The target was a RelE family toxin of a type II toxin-antitoxin system, from an unclassified Frankia.

Target sequence: MKYTFRWRERAVRQLRAIPQPTALALLRALSLLGDDPRRPGSQVKKLAGHEDRYRLRVGDHRLLYEMDDGVLVVLAVGVGHRREVYCGM

Starting nanobody, numbered sequentially rather than by an antibody scheme: QVQLVESGGALVQPGGSLRLSCAASGFTSNILFMRWYRQAPGKEREWVAGMISIIRYKSYEDSVKGRFTISRDDARNTVYLQMNSLKPEDTAVYYCNVNSGRDYWGQGTQVTVSS

This is the structural model for those sequences.
């Protein structure tokens, strides 16, 4: 792996608050990013207005992450279309 | 490079206890989840226990609930399976599985529960 994972405290709390099968599905999808976490795909979208920020979607849930010099930082986990959750930086 | 080395397998009497260890090297903060599997002779490998590392969510196959505990020691980069109240049907080779963006497997450690 060319990068490590780091979790913001908010994202950890959000992950803990969703059903465990959904949390595992998000983590499996996160692991499937493999060596290229910026690679576009059906589940991954780059977010405008920020450098190197992305959204990973699984079902109704989304995981917001940012690439920071060899670190994938998980910023938030939440229900789909709530921009305030993802942009509440 | 990632390596997983299981240890702690032994011959034990029914009702006994064992603690399996899975020493992980070559990865640090990248572990997303970890699991133990087992394979008895003539059977398919089956899931036994799992843990989502960051939230410490633990789950178990029904036949081991209340008897087995998965845990992690971050300082030693080691995954454990504490096995209590062991039964002959727990006899198997136990495998450590760790995911840090891809799956890694150890080579297994033999557990035998017999009188």
């Amino acid at each position: 792996m060319k990068y490590t994972f780091r979790w913001r405290e908010r994202a950890v709390r959000q992950l803990r608050a969703i059903p465990q099968p959904t949390a595992l599905a998000l983590l499996r999808a996160l692991s499937l990013l493999g060596d290229d976490p910026r690679r576009p795909g059906s589940q991954v979208k780059k977010l405008a207005g920020h450098e190197d920020r992305y959204r990973l979607r699984v079902g109704d849930h989304r995981l917001l992450y940012e690439m920071d010099d060899g670190v994938l930082v998980v910023l938030a986990v939440g229900v789909g279309h709530r921009r305030e959750v993802y942009c509440g930086m | 490079q990632v390596q997983l080395v299981e240890s702690g397998g032994a011959l034990v009497q029914p009702g006994g206890s064992l603690r399996l260890s899975c020493a992980a090297s070559g990865f640090t903060s990248n572990i997303l989840f970890m699991r133990w599997y087992r394979q008895a002779p003539g059977k398919e490998r089956e899931w036994v226990a799992g843990m989502i590392s960051i939230i410490r969510y633990k789950s178990y196959e029904d036949s081991v609930k209340g008897r087995f505990t998965i845990s992690r020691d971050d300082a030693r980069n080691t995954v454990y399976l504490q096995m209590n109240s062991l039964k002959p049907e727990d006899t198997a080779v136990y495998y450590c599985n760790v995911n840090s963006g891809r799956d890694y497997w150890g080579q297994g450690t033999q557990v035998t529960v017999s009188s």

Every structure and binding effect described here was predicted by computation, not measured.

Round 1 made the substitution I52V in CDR2, and one would expect this variant to bind more tightly than the starting design. Ile52 had rested against the target's helical Ala23, Leu24 and Leu27, whereas valine only grazed the leucines. The pose shifted, and the binder's Ile54 gained contact with target Leu27 and a backbone hydrogen bond to Arg16. The binder's Arg35 also moved away from the like-charged target Arg28. The smaller side chain may have allowed a better seating overall, and the variant became the baseline, the design to beat.

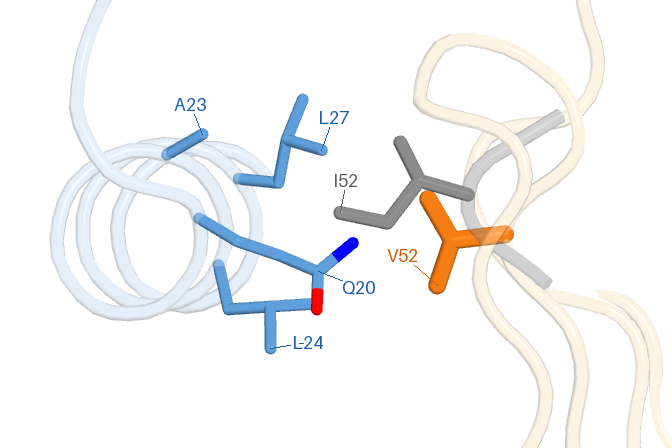
I52V is shown near target Ala23, Leu24 and Leu27, with the old side chain gray, the new one orange and target residues blue. Dashes in these pictures mark polar contacts in a single prediction; only those that persist from model to model count as bonds in the text.

In round 2, I54S made the predicted interaction far weaker than the baseline's. Ile54 had packed against the target's Trp7, Val12, Leu15 and Leu27, and with serine no reliable pose emerged. A small polar side chain probably could not cover that hydrophobic patch, so isoleucine stayed.

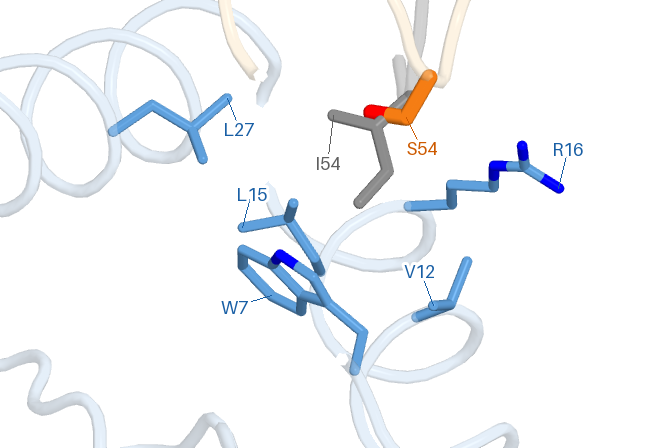
I54S is laid onto the earlier pose, near target Trp7, Val12, Leu15 and Leu27.

For round 3's S29M/I55Y/G101F, predicted affinity was far lower, and the variant was dropped. Ser29 in CDR1 had lain against target Thr4 and Phe5, Ile55 against Leu15, Ala23, Leu24 and Leu27, and Gly101 in CDR3 had skimmed the surface around Ser31. The variant had no dependable pose. Every substitution added bulk, so crowding was plausible, but none could be blamed individually.

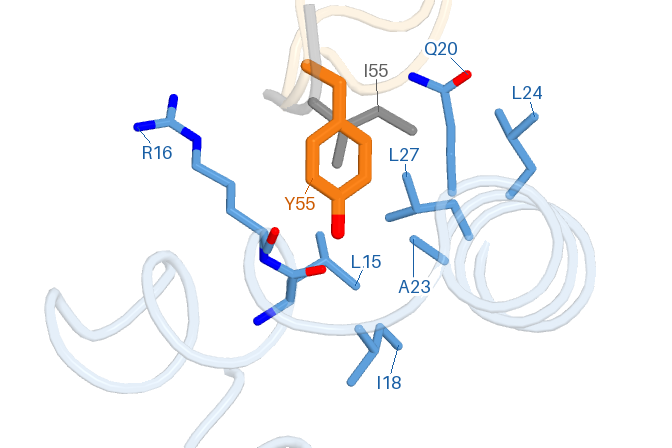
I55Y is laid onto the earlier pose, near target Leu15, Ala23, Leu24 and Leu27.

Round 4 tried Y57Q, which one would expect to bind far more weakly. Tyr57 in CDR2 had leaned on the target's Gln20 and Leu24, and without it the complex could not be modelled with confidence. Flexible, polar glutamine presumably could not replace the ring's broad packing surface, and tyrosine was retained.

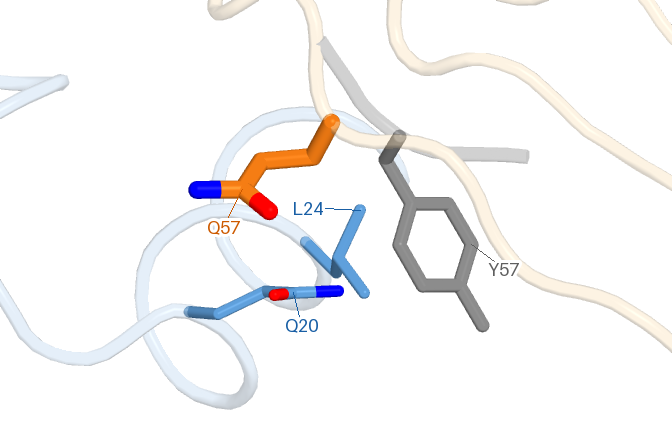
Y57Q is shown beside target Gln20 and Leu24.

In round 5, S53E strengthened the predicted interaction and entered the baseline. Serine and glutamate alike only brushed target Arg16 from this CDR2 position, so the contacts did not explain the gain. A negative charge near an arginine-rich surface might have helped at a distance.

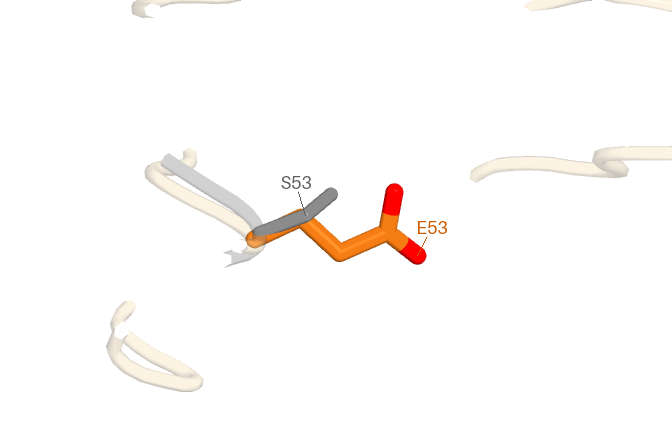
S53E is shown with no target residue close enough to draw.

For R102L in round 6, computed affinity was about the same, and the baseline stood. This CDR3 position gave up a salt bridge with the target's loop residue Asp35 and packed against Gly34 instead. Either the salt bridge was worth little or the new packing made up for it.

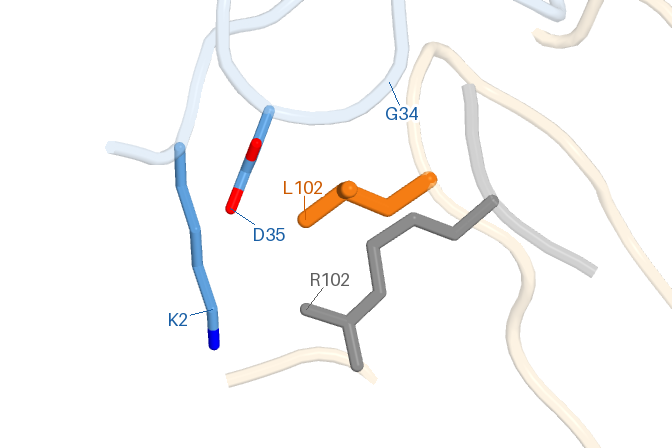
R102L is shown near target Lys2, Gly34 and Asp35.

Round 7 combined I54F/G101N, and one would expect far weaker binding from the pair. No trustworthy pose remained, and neither substitution was kept. Phenylalanine may have been too bulky for Ile54's place among target Trp7, Val12, Leu15 and Leu27, though asparagine at the lightly engaged position 101 could also have been responsible.

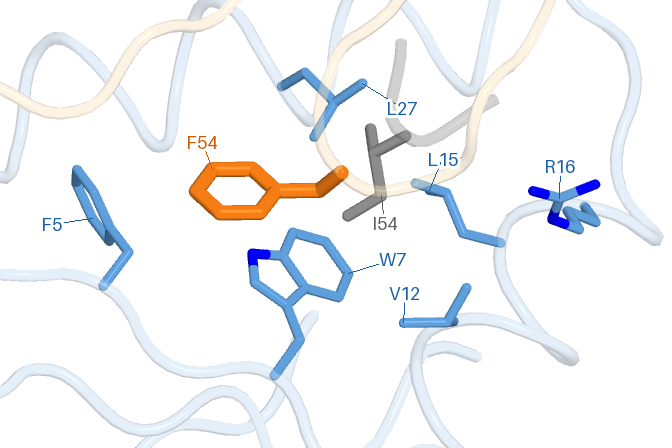
I54F is shown among target Trp7, Val12, Leu15 and Leu27.

In round 8, Y57Q/G101R left the predicted interaction far weaker and was rejected. Gln57 hydrogen-bonded to target Gln20 but lacked tyrosine's contact with Leu24, while Arg101 formed hydrogen bonds to target Tyr3 and Gly34. Meanwhile the binder's Ser29 and Leu32 lost their packing on target Thr4 and Leu30, respectively. The new hydrogen bonds did not rescue Y57Q, which had already fared badly alone.

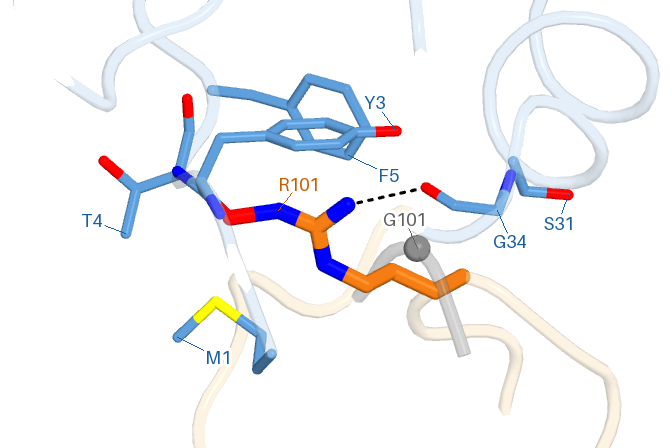
G101R is shown near target Tyr3, Phe5, Ser31 and Gly34.

For round 9's L32F/F33L/S100D, predicted affinity was far lower, leaving the baseline unchanged. In CDR1, Leu32 had packed on target Phe5, Leu30 and Ser31, and Phe33 on Leu27, Arg28 and Ser31. Once swapped, neither held a lasting contact, although Asp100 in CDR3 gained a backbone hydrogen bond with target Phe5. Shape probably mattered as well as hydrophobicity, but the substitutions were not tested separately.

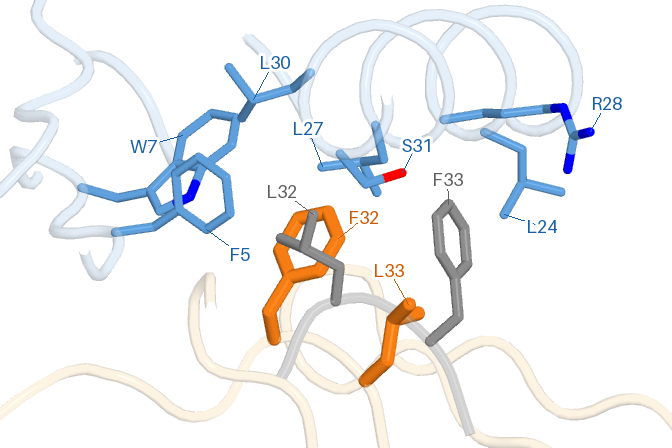
L32F/F33L is shown against target Phe5, Leu27, Arg28, Leu30 and Ser31.

Round 10 introduced N30S/I54L, which one would expect to bind more tightly, and it became the baseline. Asn30 in CDR1 had simply packed on the target's strand residue Phe5, while serine added hydrogen bonds to its backbone. Leu54 kept the contact with target Trp7 and the backbone bond to Arg16 but let go of Val12, Leu15 and Leu27, and the binder's Ile55 gained packing on Arg16. Better pairing with the strand was a plausible cause, though either substitution could have contributed.

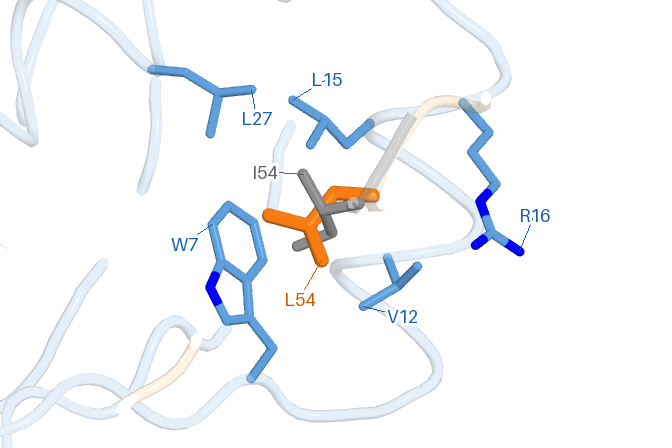
I54L is shown near target Trp7, Val12, Leu15 and Arg16.

In round 11, S100T made the predicted interaction neither stronger nor weaker, and it was not adopted. Serine had grazed target Met1 and Phe5, and threonine grazed only Phe5. The extra methyl group apparently found little to do.

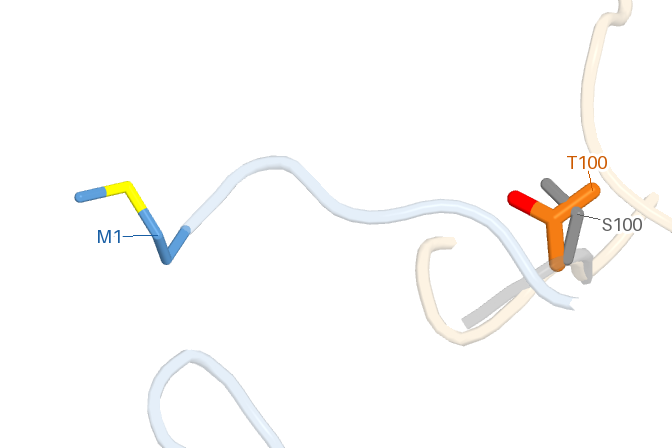
S100T is shown near target Met1.

For S29A in round 12, computed affinity was lower, so serine stayed. Ser29 had packed on target Thr4 and hydrogen-bonded to the backbone of Phe5, whereas alanine made only glancing contact with either. This suggested that a polar side chain suited the strand's edge better than a bare methyl group.

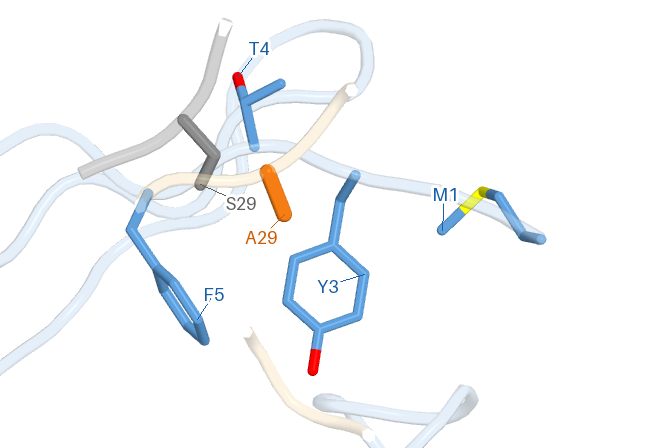
S29A is shown beside target Thr4 and Phe5.

Round 13 tested S100Y, which one would expect to bind more weakly, and it was set aside. Tyrosine reached target Thr4, but the binder's Ser30 lost its packing and a hydrogen bond at Phe5, and Ile55 lost contact with target Arg16. The large ring seemed to gain its contact by unsettling others.

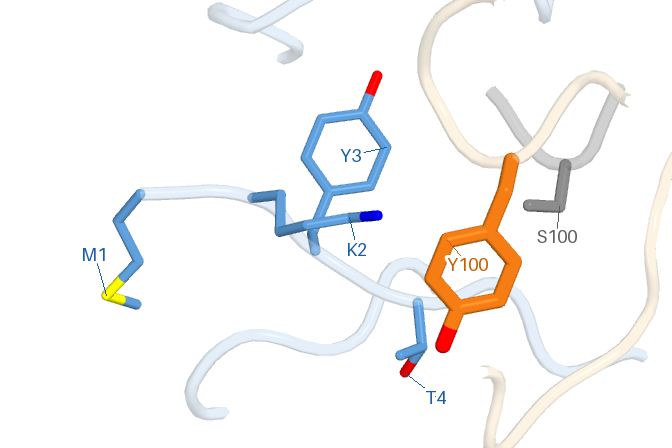
S100Y is shown near target Met1, Tyr3 and Thr4.

In round 14, E53D left the predicted interaction about as strong, and glutamate remained. Both acids made only marginal contact with target Arg16, consistent with charge mattering more than reach here.

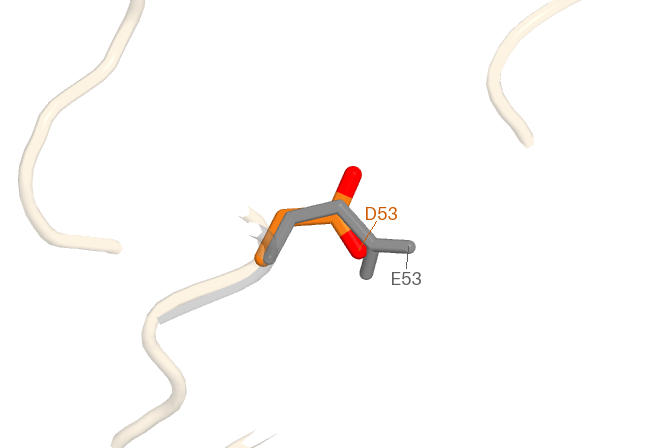
E53D is shown without any target residue in drawing range.

For round 15's R102W, predicted affinity was similar, and arginine was kept. Tryptophan exchanged the contact with target Met1 and the salt bridge to Asp35 for packing on Lys2 and Tyr3. Together with the leucine result, this pointed to a tolerant position.

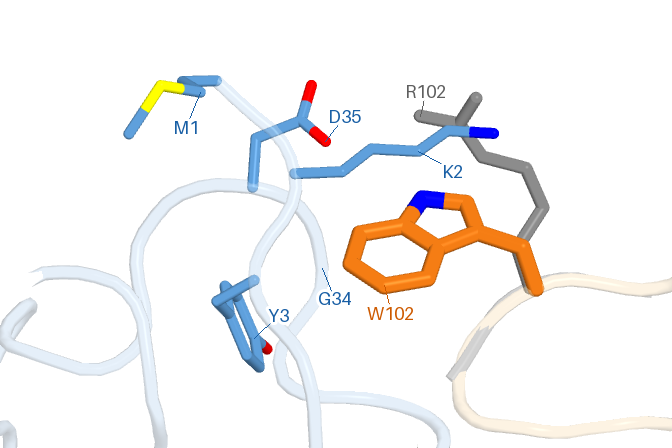
R102W is shown near target Met1, Lys2, Tyr3 and Asp35.

Round 16 brought T28A/S100T/G101T, which one would expect to bind more tightly, and it became the baseline. Ala28 in CDR1 gave up a faint contact with target Thr4. Thr100 packed on target Met1 and made a backbone hydrogen bond to Ser31. Where glycine had only skimmed, Thr101 settled against target Tyr3, Phe5, Ser31 and Gly34, hydrogen-bonding to the Gly34 backbone.

Nearby, the binder's Phe27 and Tyr104 engaged target Met1, and Asn99 bonded to Ser31, although CDR1 lost packing on Thr4 and a backbone bond with Phe5. Since S100T alone had been neutral, a compact threonine filling the space at 101 was an attractive explanation, but no variant isolated it.

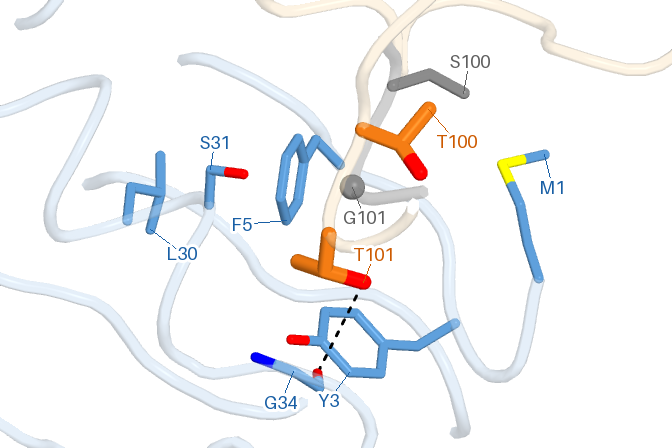
S100T/G101T is shown against target Met1, Tyr3, Phe5, Ser31 and Gly34.

In round 17, S29D made little difference to the predicted interaction and was not carried forward. Aspartate lost serine's hydrogen bond to the target's Phe5 backbone and only brushed Phe5 and Trp7. That bond was therefore apparently dispensable in this baseline, and its loss might not fully explain the earlier alanine result.

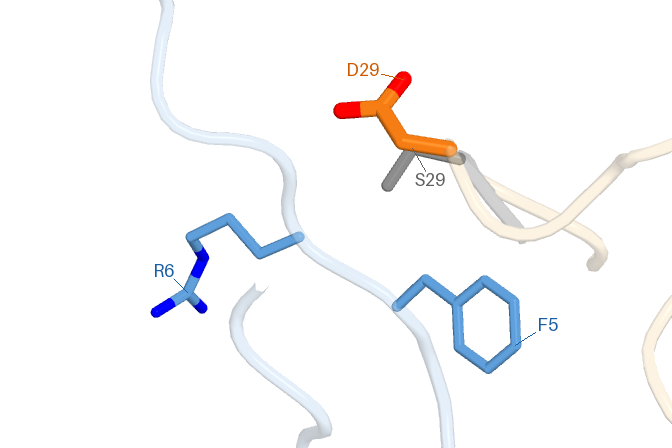
S29D is shown near target Phe5 and Arg6.

For round 18's I55D/N99D/T100F, predicted affinity was far lower, and the variant was discarded. Ile55 had nestled among target Leu15, Arg16, Ala23 and Leu24, while Asn99 and Thr100 had bonded to Ser31. No credible pose survived. Burying a charge among leucines could have been costly, as could disturbing CDR3, and the effects could not be separated.

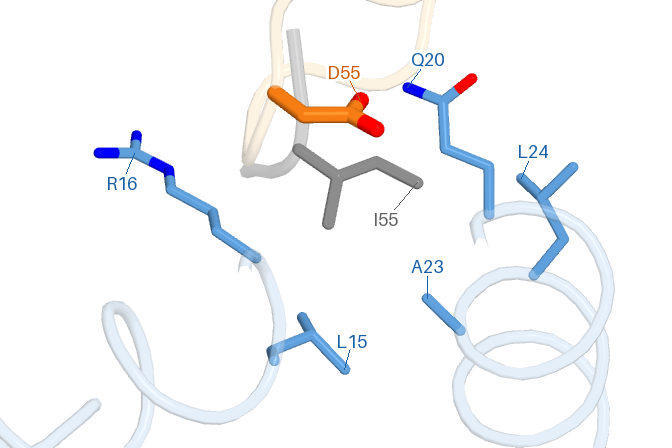
I55D is laid onto the earlier pose, near target Leu15, Arg16, Ala23 and Leu24.

The best design was thus the one from round 16, carrying T28A/N30S/I52V/S53E/I54L/S100T/G101T. Its interface was modelled with confidence, and it was predicted to bind far better than the starting nanobody.

Final sequence: QVQLVESGGALVQPGGSLRLSCAASGFASSILFMRWYRQAPGKEREWVAGMVELIRYKSYEDSVKGRFTISRDDARNTVYLQMNSLKPEDTAVYYCNVNTTRDYWGQGTQVTVSS

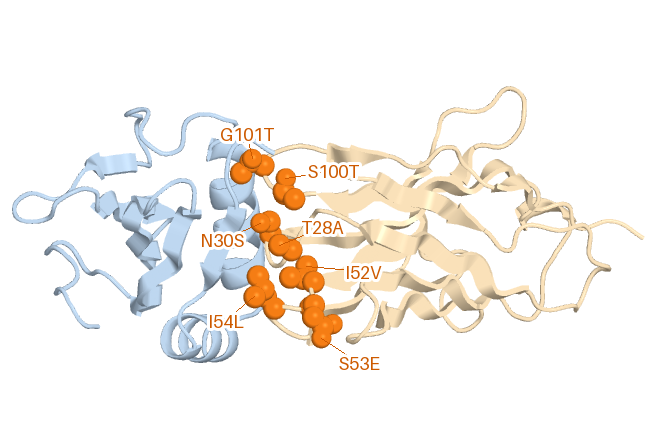
The whole final complex is shown with the target pale blue, the binder pale orange and side chains that differ from the start as orange spheres.

Against the target's Trp7 and its helical face around Leu15, Leu24 and Leu27, the predictions favored well-fitted hydrophobic side chains: valine at binder position 52, leucine or isoleucine at 54, isoleucine at 55 and tyrosine at 57, with an acid nearby at 53. The binder's Leu32 and Phe33 extended that packing toward target Phe5, Arg28 and Leu30. Around the target's first strand, Ser31 and Gly34, the predictions favored compact polar residues, namely serines at binder positions 29 and 30, asparagine at 99 and threonines at 100 and 101. Position 102 accepted quite different side chains.

The predictions argued against serine at binder position 54, glutamine at 57, alanine at 29 and tyrosine at 100. With less certainty, because they came only in combinations, they also disfavored swapping residues 32 and 33, placing a charge at 55, and putting bulky side chains at 54, 55 or 101.